Reading a minibinder interface on GrpB

A tryptophan in a loop is the landmark of this site on glutamate-rich protein GrpB from Bacillales, offering a partner its broad aromatic ring. The site also includes polar and charged side chains and a partly hydrophobic helical surface.

Target sequence: MEEVTVSDYNRDWMLDFKHEKEKLIFTLKDVIQGIEHIGSTAVPGLSAKPLIDMMIGVSDIEGVTETHKELLAAIGYEYVYHSHFPERRFFRKGLWRAGTHHLHIYKYESDHWHSNLLFRNYLINHREVASEYNDLKLELEERFKTDRVKYTEAKGPFIESTIRKAKLEIERNPENIIFKKRRIEYE

Starting minibinder, 93 residues: SRLRRLLRYLQRVASQLPPPEGGPASPWSQYDSDDDAGEPPEQALRMLIKQMKRAVAAYEAARRAGAPDVDELEALAQAFGESALEVVDEIRQ

Structure prediction before any mutation:
Amino acid sequence: MEEVTVSDYNRDWMLDFKHEKEKLIFTLKDVIQGIEHIGSTAVPGLSAKPLIDMMIGVSDIEGVTETHKELLAAIGYEYVYHSHFPERRFFRKGLWRAGTHHLHIYKYESDHWHSNLLFRNYLINHREVASEYNDLKLELEERFKTDRVKYTEAKGPFIESTIRKAKLEIERNPENIIFKKRRIEYE
Amino acid sequence: SRLRRLLRYLQRVASQLPPPEGGPASPWSQYDSDDDAGEPPEQALRMLIKQMKRAVAAYEAARRAGAPDVDELEALAQAFGESALEVVDEIRQ
Repeated sequence: MEEVTVSDYNRDWMLDFKHEKEKLIFTLKDVIQGIEHIGSTAVPGLSAKPLIDMMIGVSDIEGVTETHKELLAAIGYEYVYHSHFPERRFFRKGLWRAGTHHLHIYKYESDHWHSNLLFRNYLINHREVASEYNDLKLELEERFKTDRVKYTEAKGPFIESTIRKAKLEIERNPENIIFKKRRIEYE
Repeated sequence: SRLRRLLRYLQRVASQLPPPEGGPASPWSQYDSDDDAGEPPEQALRMLIKQMKRAVAAYEAARRAGAPDVDELEALAQAFGESALEVVDEIRQ
């Protein structure tokens, strides 16, 4: 079964992330510098495949050892080797084509770390762009219902354009904070 | 046990495949990822076998100990085995 299925936004996605975050922090506490909910499931109101994207920042990507990979596997995160992407360590949780979580590990505050936050935050702050992405994904789901590779490729131009727009917005407004401050920690 | 027989079958199928190579990925997919897109089925099979092997070992330990989660662990092992069979079917296409 190879069908692409996009779901309406589910508020439980944020709770799911919070639960996994606690386990990941405990497991990787010796190397973790930051952890963020990223991707479409991190954008309230945005339809997405129910696949939770998360990223962890570490000081040195080579500091993610075989011992860390074994500890992550014990909580369901299996390492996926990508020879063309040495800047990332990638793990997934769940069954094949029924995956529930993807974990991306980057060097903390690297270009990849920042671009993930730019994409997420731009969609959060630009409701019209998030709506456009929602419409695009629904169209692509219908067009490429049984072609996962084409579905993924066809999202690329939008993602690229969105990150580029986010970078330009920061350049034009130097007072902008690339990442939202956590002003509600008191609550 | 039938879980062990299935696991041995899957391991035999996987041993007949070339070593997995890291699949290419869209440079943009990392920012909003999709499940299985571009992943070689051979890599997926080997990962599911590792997951199933772990689940079977946990099930057998829970069964020996009379633990309350034995049925849940059996179901998990079976789910990994069934998912691995789906991958085998895809490889045969």

The binder lays a long loop across the site, while its second and third helices meet the target around W96 and E78. All structures and effects described here come from computation, and none has been measured. Each candidate carries one replacement and is compared with the reference, meaning the best design so far.

We begin with D32L. The binder's loop aspartate hydrogen bonds to target S40 and Y133 and forms a salt bridge with K155, although it lies near the like-charged D53. The prediction is looser binding than the reference. Leucine touches target I159 instead, and the binder shifts position. The likely cost is a polar network that a hydrocarbon side chain cannot join.

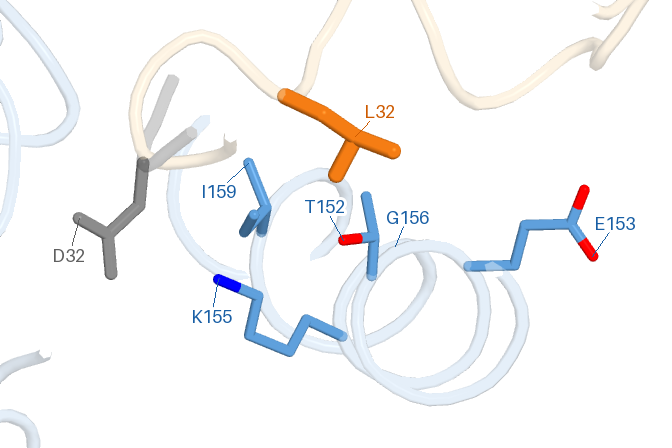
D32L near target T152, K155 and I159, with the old binder laid onto the new pose, the old side chain gray, the new one orange and target residues blue. Throughout, dashed lines are the polar contacts of just the one model drawn; the discussion ignores those that don't recur across predictions.

E90L changes a glutamate in the binder's third helix that rests against target W96 and pairs with R97. In the model, it appears to leave binding no better or worse. Leucine keeps the tryptophan contact and gives up the salt bridge, suggesting that this charge pair adds little on balance.

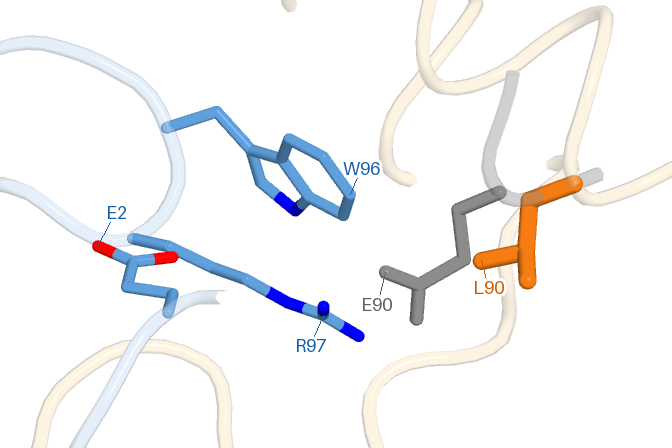
E90L beside target W96 and R97.

W28F alters a binder loop tryptophan that lies against G156, I159, E160 and I163 on a target helix. For predicted binding, this is neither a gain nor a loss. Phenylalanine reaches the same residues except I163, so a smaller aromatic ring seems to cover enough of the patch.

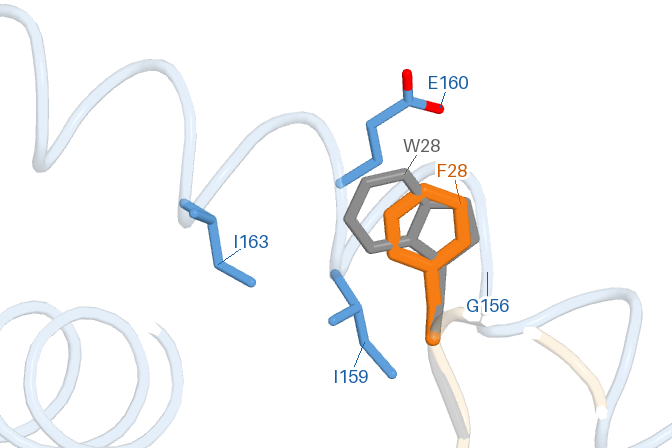
W28F with target G156, I159, E160 and I163.

Y31F removes the hydroxyl from a binder loop tyrosine nestled among target S115, N116, F119, I159 and I163. Given this replacement, the binder is expected to bind no differently. Phenylalanine retains all those neighbours, which points to the ring as the useful part. The starting design is still the reference.

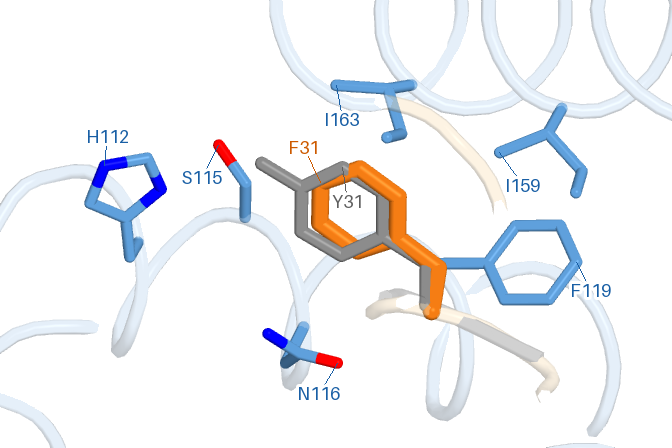
Y31F among target S115, N116, F119, I159 and I163.

M47I takes us to the binder's second helix, where methionine touches target E78 and R92. This candidate is predicted to outperform the reference and takes its place. Isoleucine keeps both contacts and adds target V80, while binder Q43 gains a hydrogen bond to the backbone of target Y81. The branched, less flexible side chain may fit this stretch more snugly.

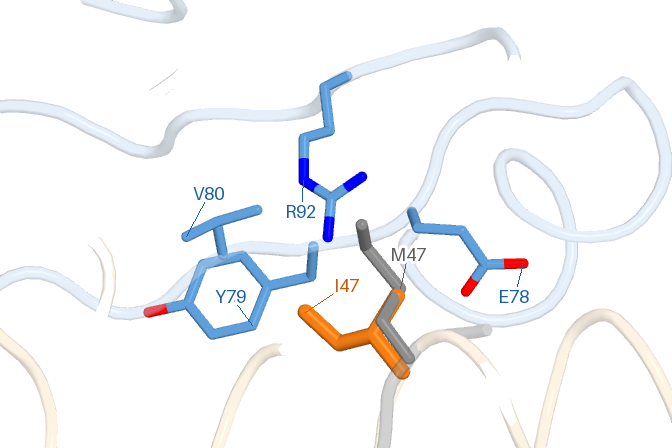
M47I beside target E78, V80 and R92.

D34E lengthens a binder loop aspartate that pairs with target K49 and K155, touches Y151 and hydrogen bonds to T152. Binding is expected to be on par with the reference, so D34 stays. Glutamate forms salt bridges with target K137 and K155 and hydrogen bonds to Y151 and the backbone of K49. With several lysines nearby, an acid of either length can apparently find partners.

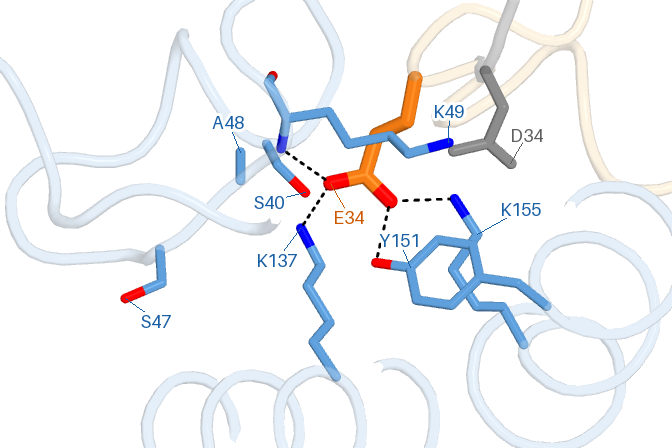
D34E with target K49, K137, Y151 and K155.

D32Q puts a neutral amide in place of the binder aspartate, which in this reference hydrogen bonds to target S40 and Y133 and pairs with K137 and K155. The modelled binder appears worse at binding. Glutamine merely rests against target K155, and neighbouring binder S33 loses side-chain hydrogen bonds to target D53 and H102. Polarity alone seems insufficient here, although charge and length have changed together.

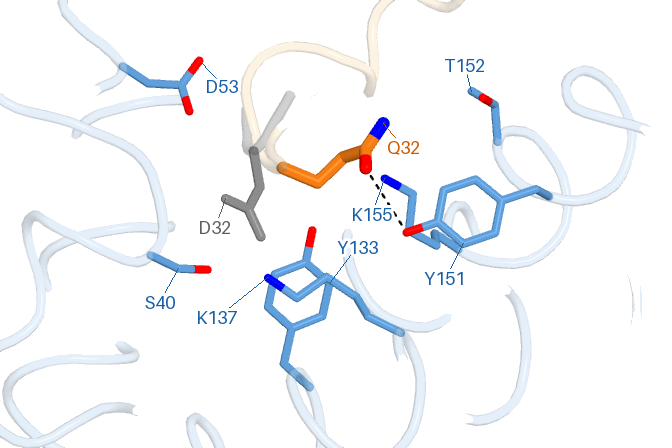
D32Q near target S40, Y133, K137 and K155.

S83N replaces a serine in the binder's third helix that touches target W96. In terms of predicted binding, it improves on the reference, and we carry it forward with M47I. Asparagine contacts both L95 and W96 of the target and hydrogen bonds to the W96 backbone. Binder Q51 also gains a hydrogen bond to the backbone of target G94. The amide probably helps by reaching a main-chain group that serine is too short to engage.

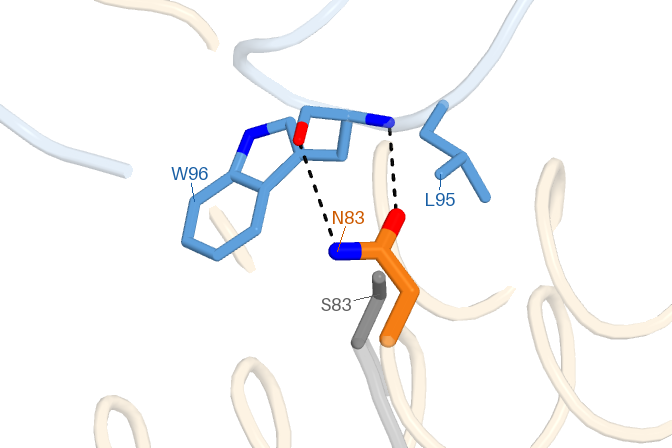
S83N beside target L95 and W96.

E90Y introduces an aromatic ring where the binder's glutamate touches target W96 and forms a salt bridge with R97. With this replacement, the binder is predicted to hold the target about as well as before, and E90 stays. Tyrosine lies against both target residues without the charge pair. As with leucine, the salt bridge appears dispensable.

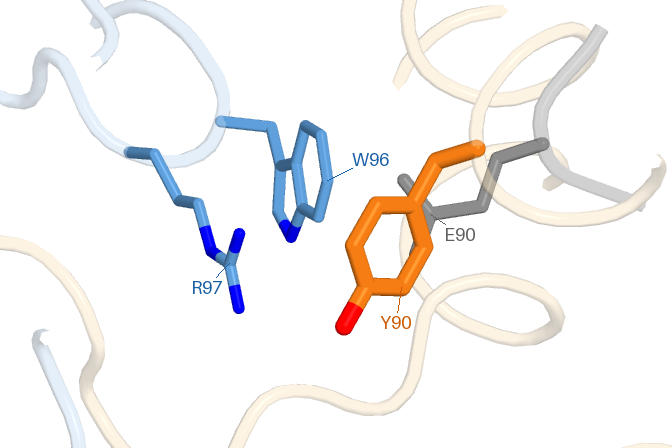
E90Y with target W96 and R97.

Q30V shortens a binder loop glutamine that leans on target F85 and hydrogen bonds to Y106 and H112. The resulting binder underperforms the reference in computed binding. Valine still touches target F85 but cannot make the side-chain hydrogen bonds. Their loss is the likely cause, and a new bond from binder Y31 to target H112 apparently does not compensate.

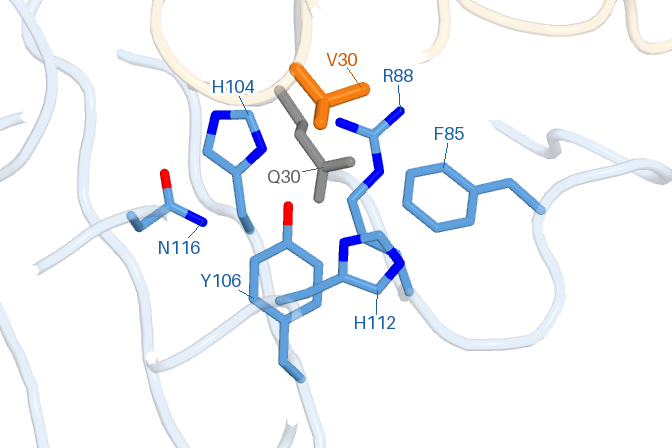
Q30V near target F85, Y106 and H112.

G22S adds a side chain to a binder loop glycine that only grazes target Y81, H82 and S83. Predicted binding is level with the reference, and the replacement is not kept. Serine makes a hydrogen bond to the backbone of target Y81. At the edge of an interface, such a bond may do little more than replace one with water.

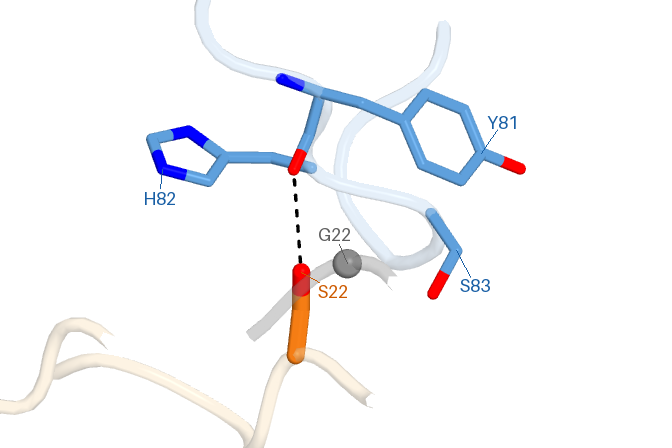
G22S alongside target Y81, H82 and S83.

V87A trims a valine in the binder's third helix that sits against target W96. In the model, the binder appears better at binding, and this candidate becomes the reference. Alanine still touches the tryptophan. Elsewhere, the backbones of binder E39 and A37 gain hydrogen bonds to target W96 and H82, respectively. A smaller side chain may let this region settle more comfortably, though the A37 bond also appears in candidates that bring no gain.

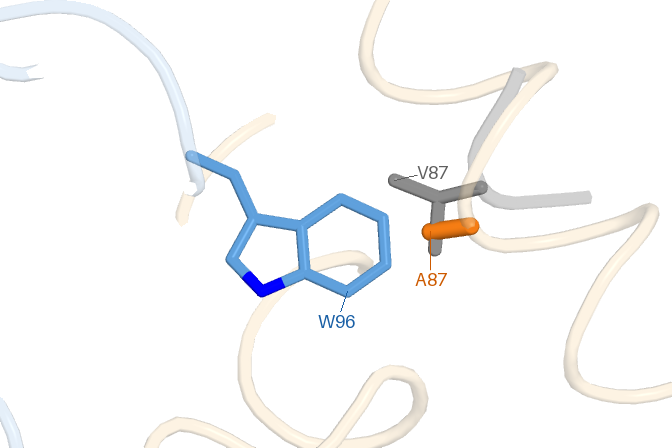
V87A beside target W96.

A37N enlarges a binder loop alanine that touches target F90 and hydrogen bonds through its backbone to H82. Computed binding neither gains nor loses, so alanine remains. Asparagine makes the same contacts, and its amide seems to find no useful partner.

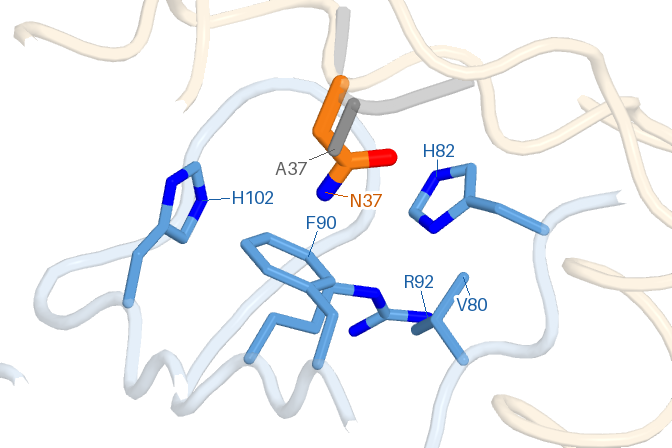
A37N near target H82, F90 and H102.

D32E keeps the charge but adds a methylene to the binder aspartate that hydrogen bonds to target S40 and Y133 and pairs with K155. Given this replacement, the binder is predicted to bind worse than the reference. Glutamate still bonds to target S40 and touches Y133, but loses the Y133 hydrogen bond and the links to K155. Taken with leucine and glutamine, this suggests that the position needs a particular reach as well as an acid.

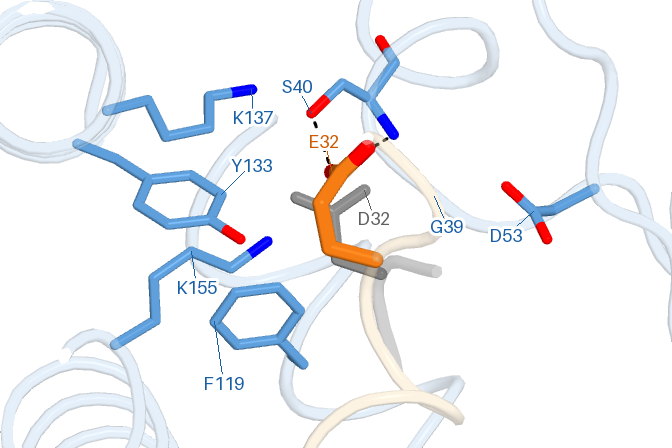
D32E with target S40, D53, Y133 and K155.

Q51H changes a glutamine in the binder's second helix that touches target E78 and hydrogen bonds to R92 and the backbone of G94. This candidate is predicted to fall short of the reference. Histidine keeps only the E78 contact. Its rigid ring probably cannot place a donor and an acceptor where the flexible amide does.

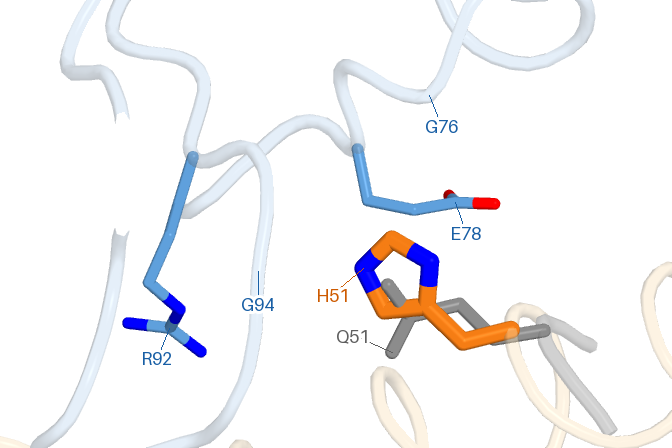
Q51H among target E78, R92 and G94.

W28R puts a positive charge where the binder's tryptophan covers target G156, I159 and E160. The expected result is a looser complex than the reference. Arginine forms a salt bridge with target E160 but no longer lies against G156 and I159. Since phenylalanine is tolerated, a flat hydrophobic surface seems to matter more here than a charge pair.

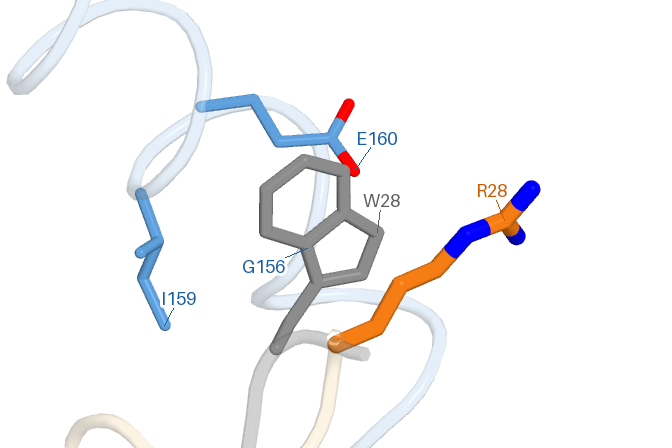
W28R beside target G156, I159 and E160.

D35P replaces a binder loop aspartate that pairs with target K49 and touches R97. In the model, it appears to weaken binding. Proline contacts target R88, F90 and H104 instead, the binder moves, and its G23 loses hydrogen bonds to target S83. Proline both removes the charge and restricts the backbone, and either could be responsible.

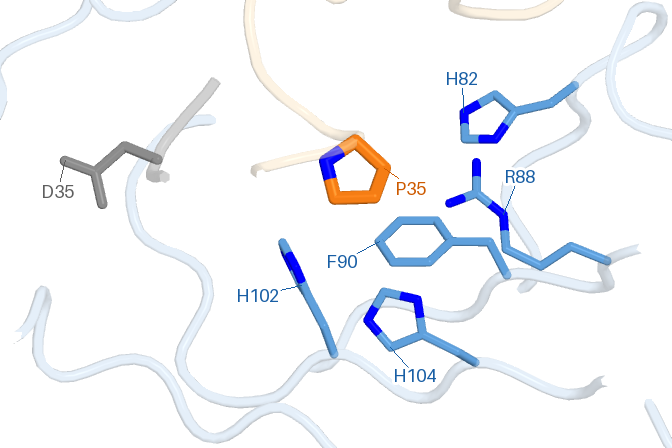
D35P near target R88, F90 and H104, with the old binder laid onto the new pose.

D32W sets a bulky ring in place of the binder aspartate held by target S40, Y133 and K155. For predicted binding, this is a step backward from the reference. Tryptophan lies against target H104 and N116, leaving the original partners behind, and the binder's placement changes. Like the other replacements at this position, it seems unable to reproduce the network of the short carboxylate.

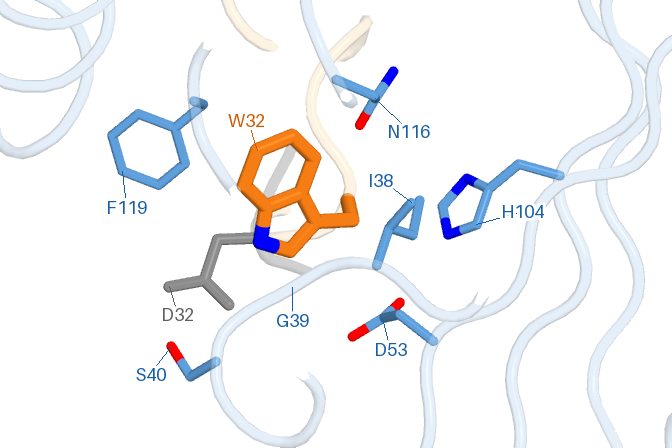
D32W with target S40, D53, H104 and N116.

The best design overall is M47I+S83N+V87A. It is predicted to bind far better than the start, and its interface is modelled with confidence.

Final sequence: SRLRRLLRYLQRVASQLPPPEGGPASPWSQYDSDDDAGEPPEQALRILIKQMKRAVAAYEAARRAGAPDVDELEALAQAFGENALEAVDEIRQ

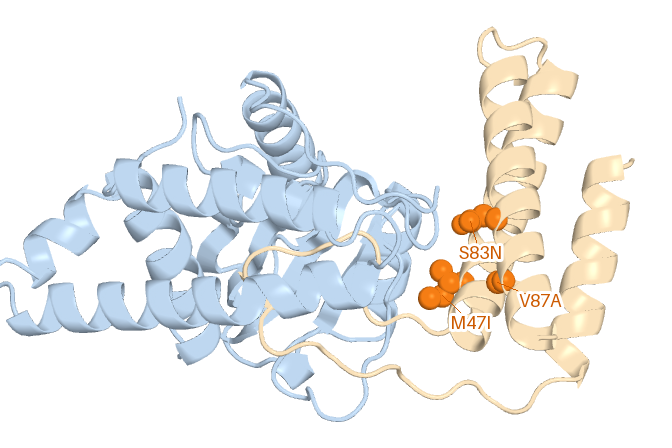
The whole final complex, with the target pale blue, the binder pale orange and the side chains of M47I+S83N+V87A as orange spheres.

What, then, does this target want? In the binder's loop, the predictions favor aspartate at 32 to engage target S40, Y133 and K155, and a hydrogen-bonding glutamine at 30 for target Y106 and H112. They favor aromatic rings at binder positions 28 and 31, where phenylalanine serves about as well in either place. Position 34 accepts either acid, and 35 fares better as aspartate than as proline. Positions 22, 37 and 90 are indifferent to the replacements tried.

In the binder's helices, the predictions favor a branched hydrophobe at 47 against target V80, amides at 51 and 83 that reach the backbone of target G94 and W96, and a small side chain at 87 beside the tryptophan. They argue against lengthening or neutralizing binder D32, giving up the hydrogen bonds of Q30 or Q51, trading the ring at 28 for a charge, and placing proline at 35.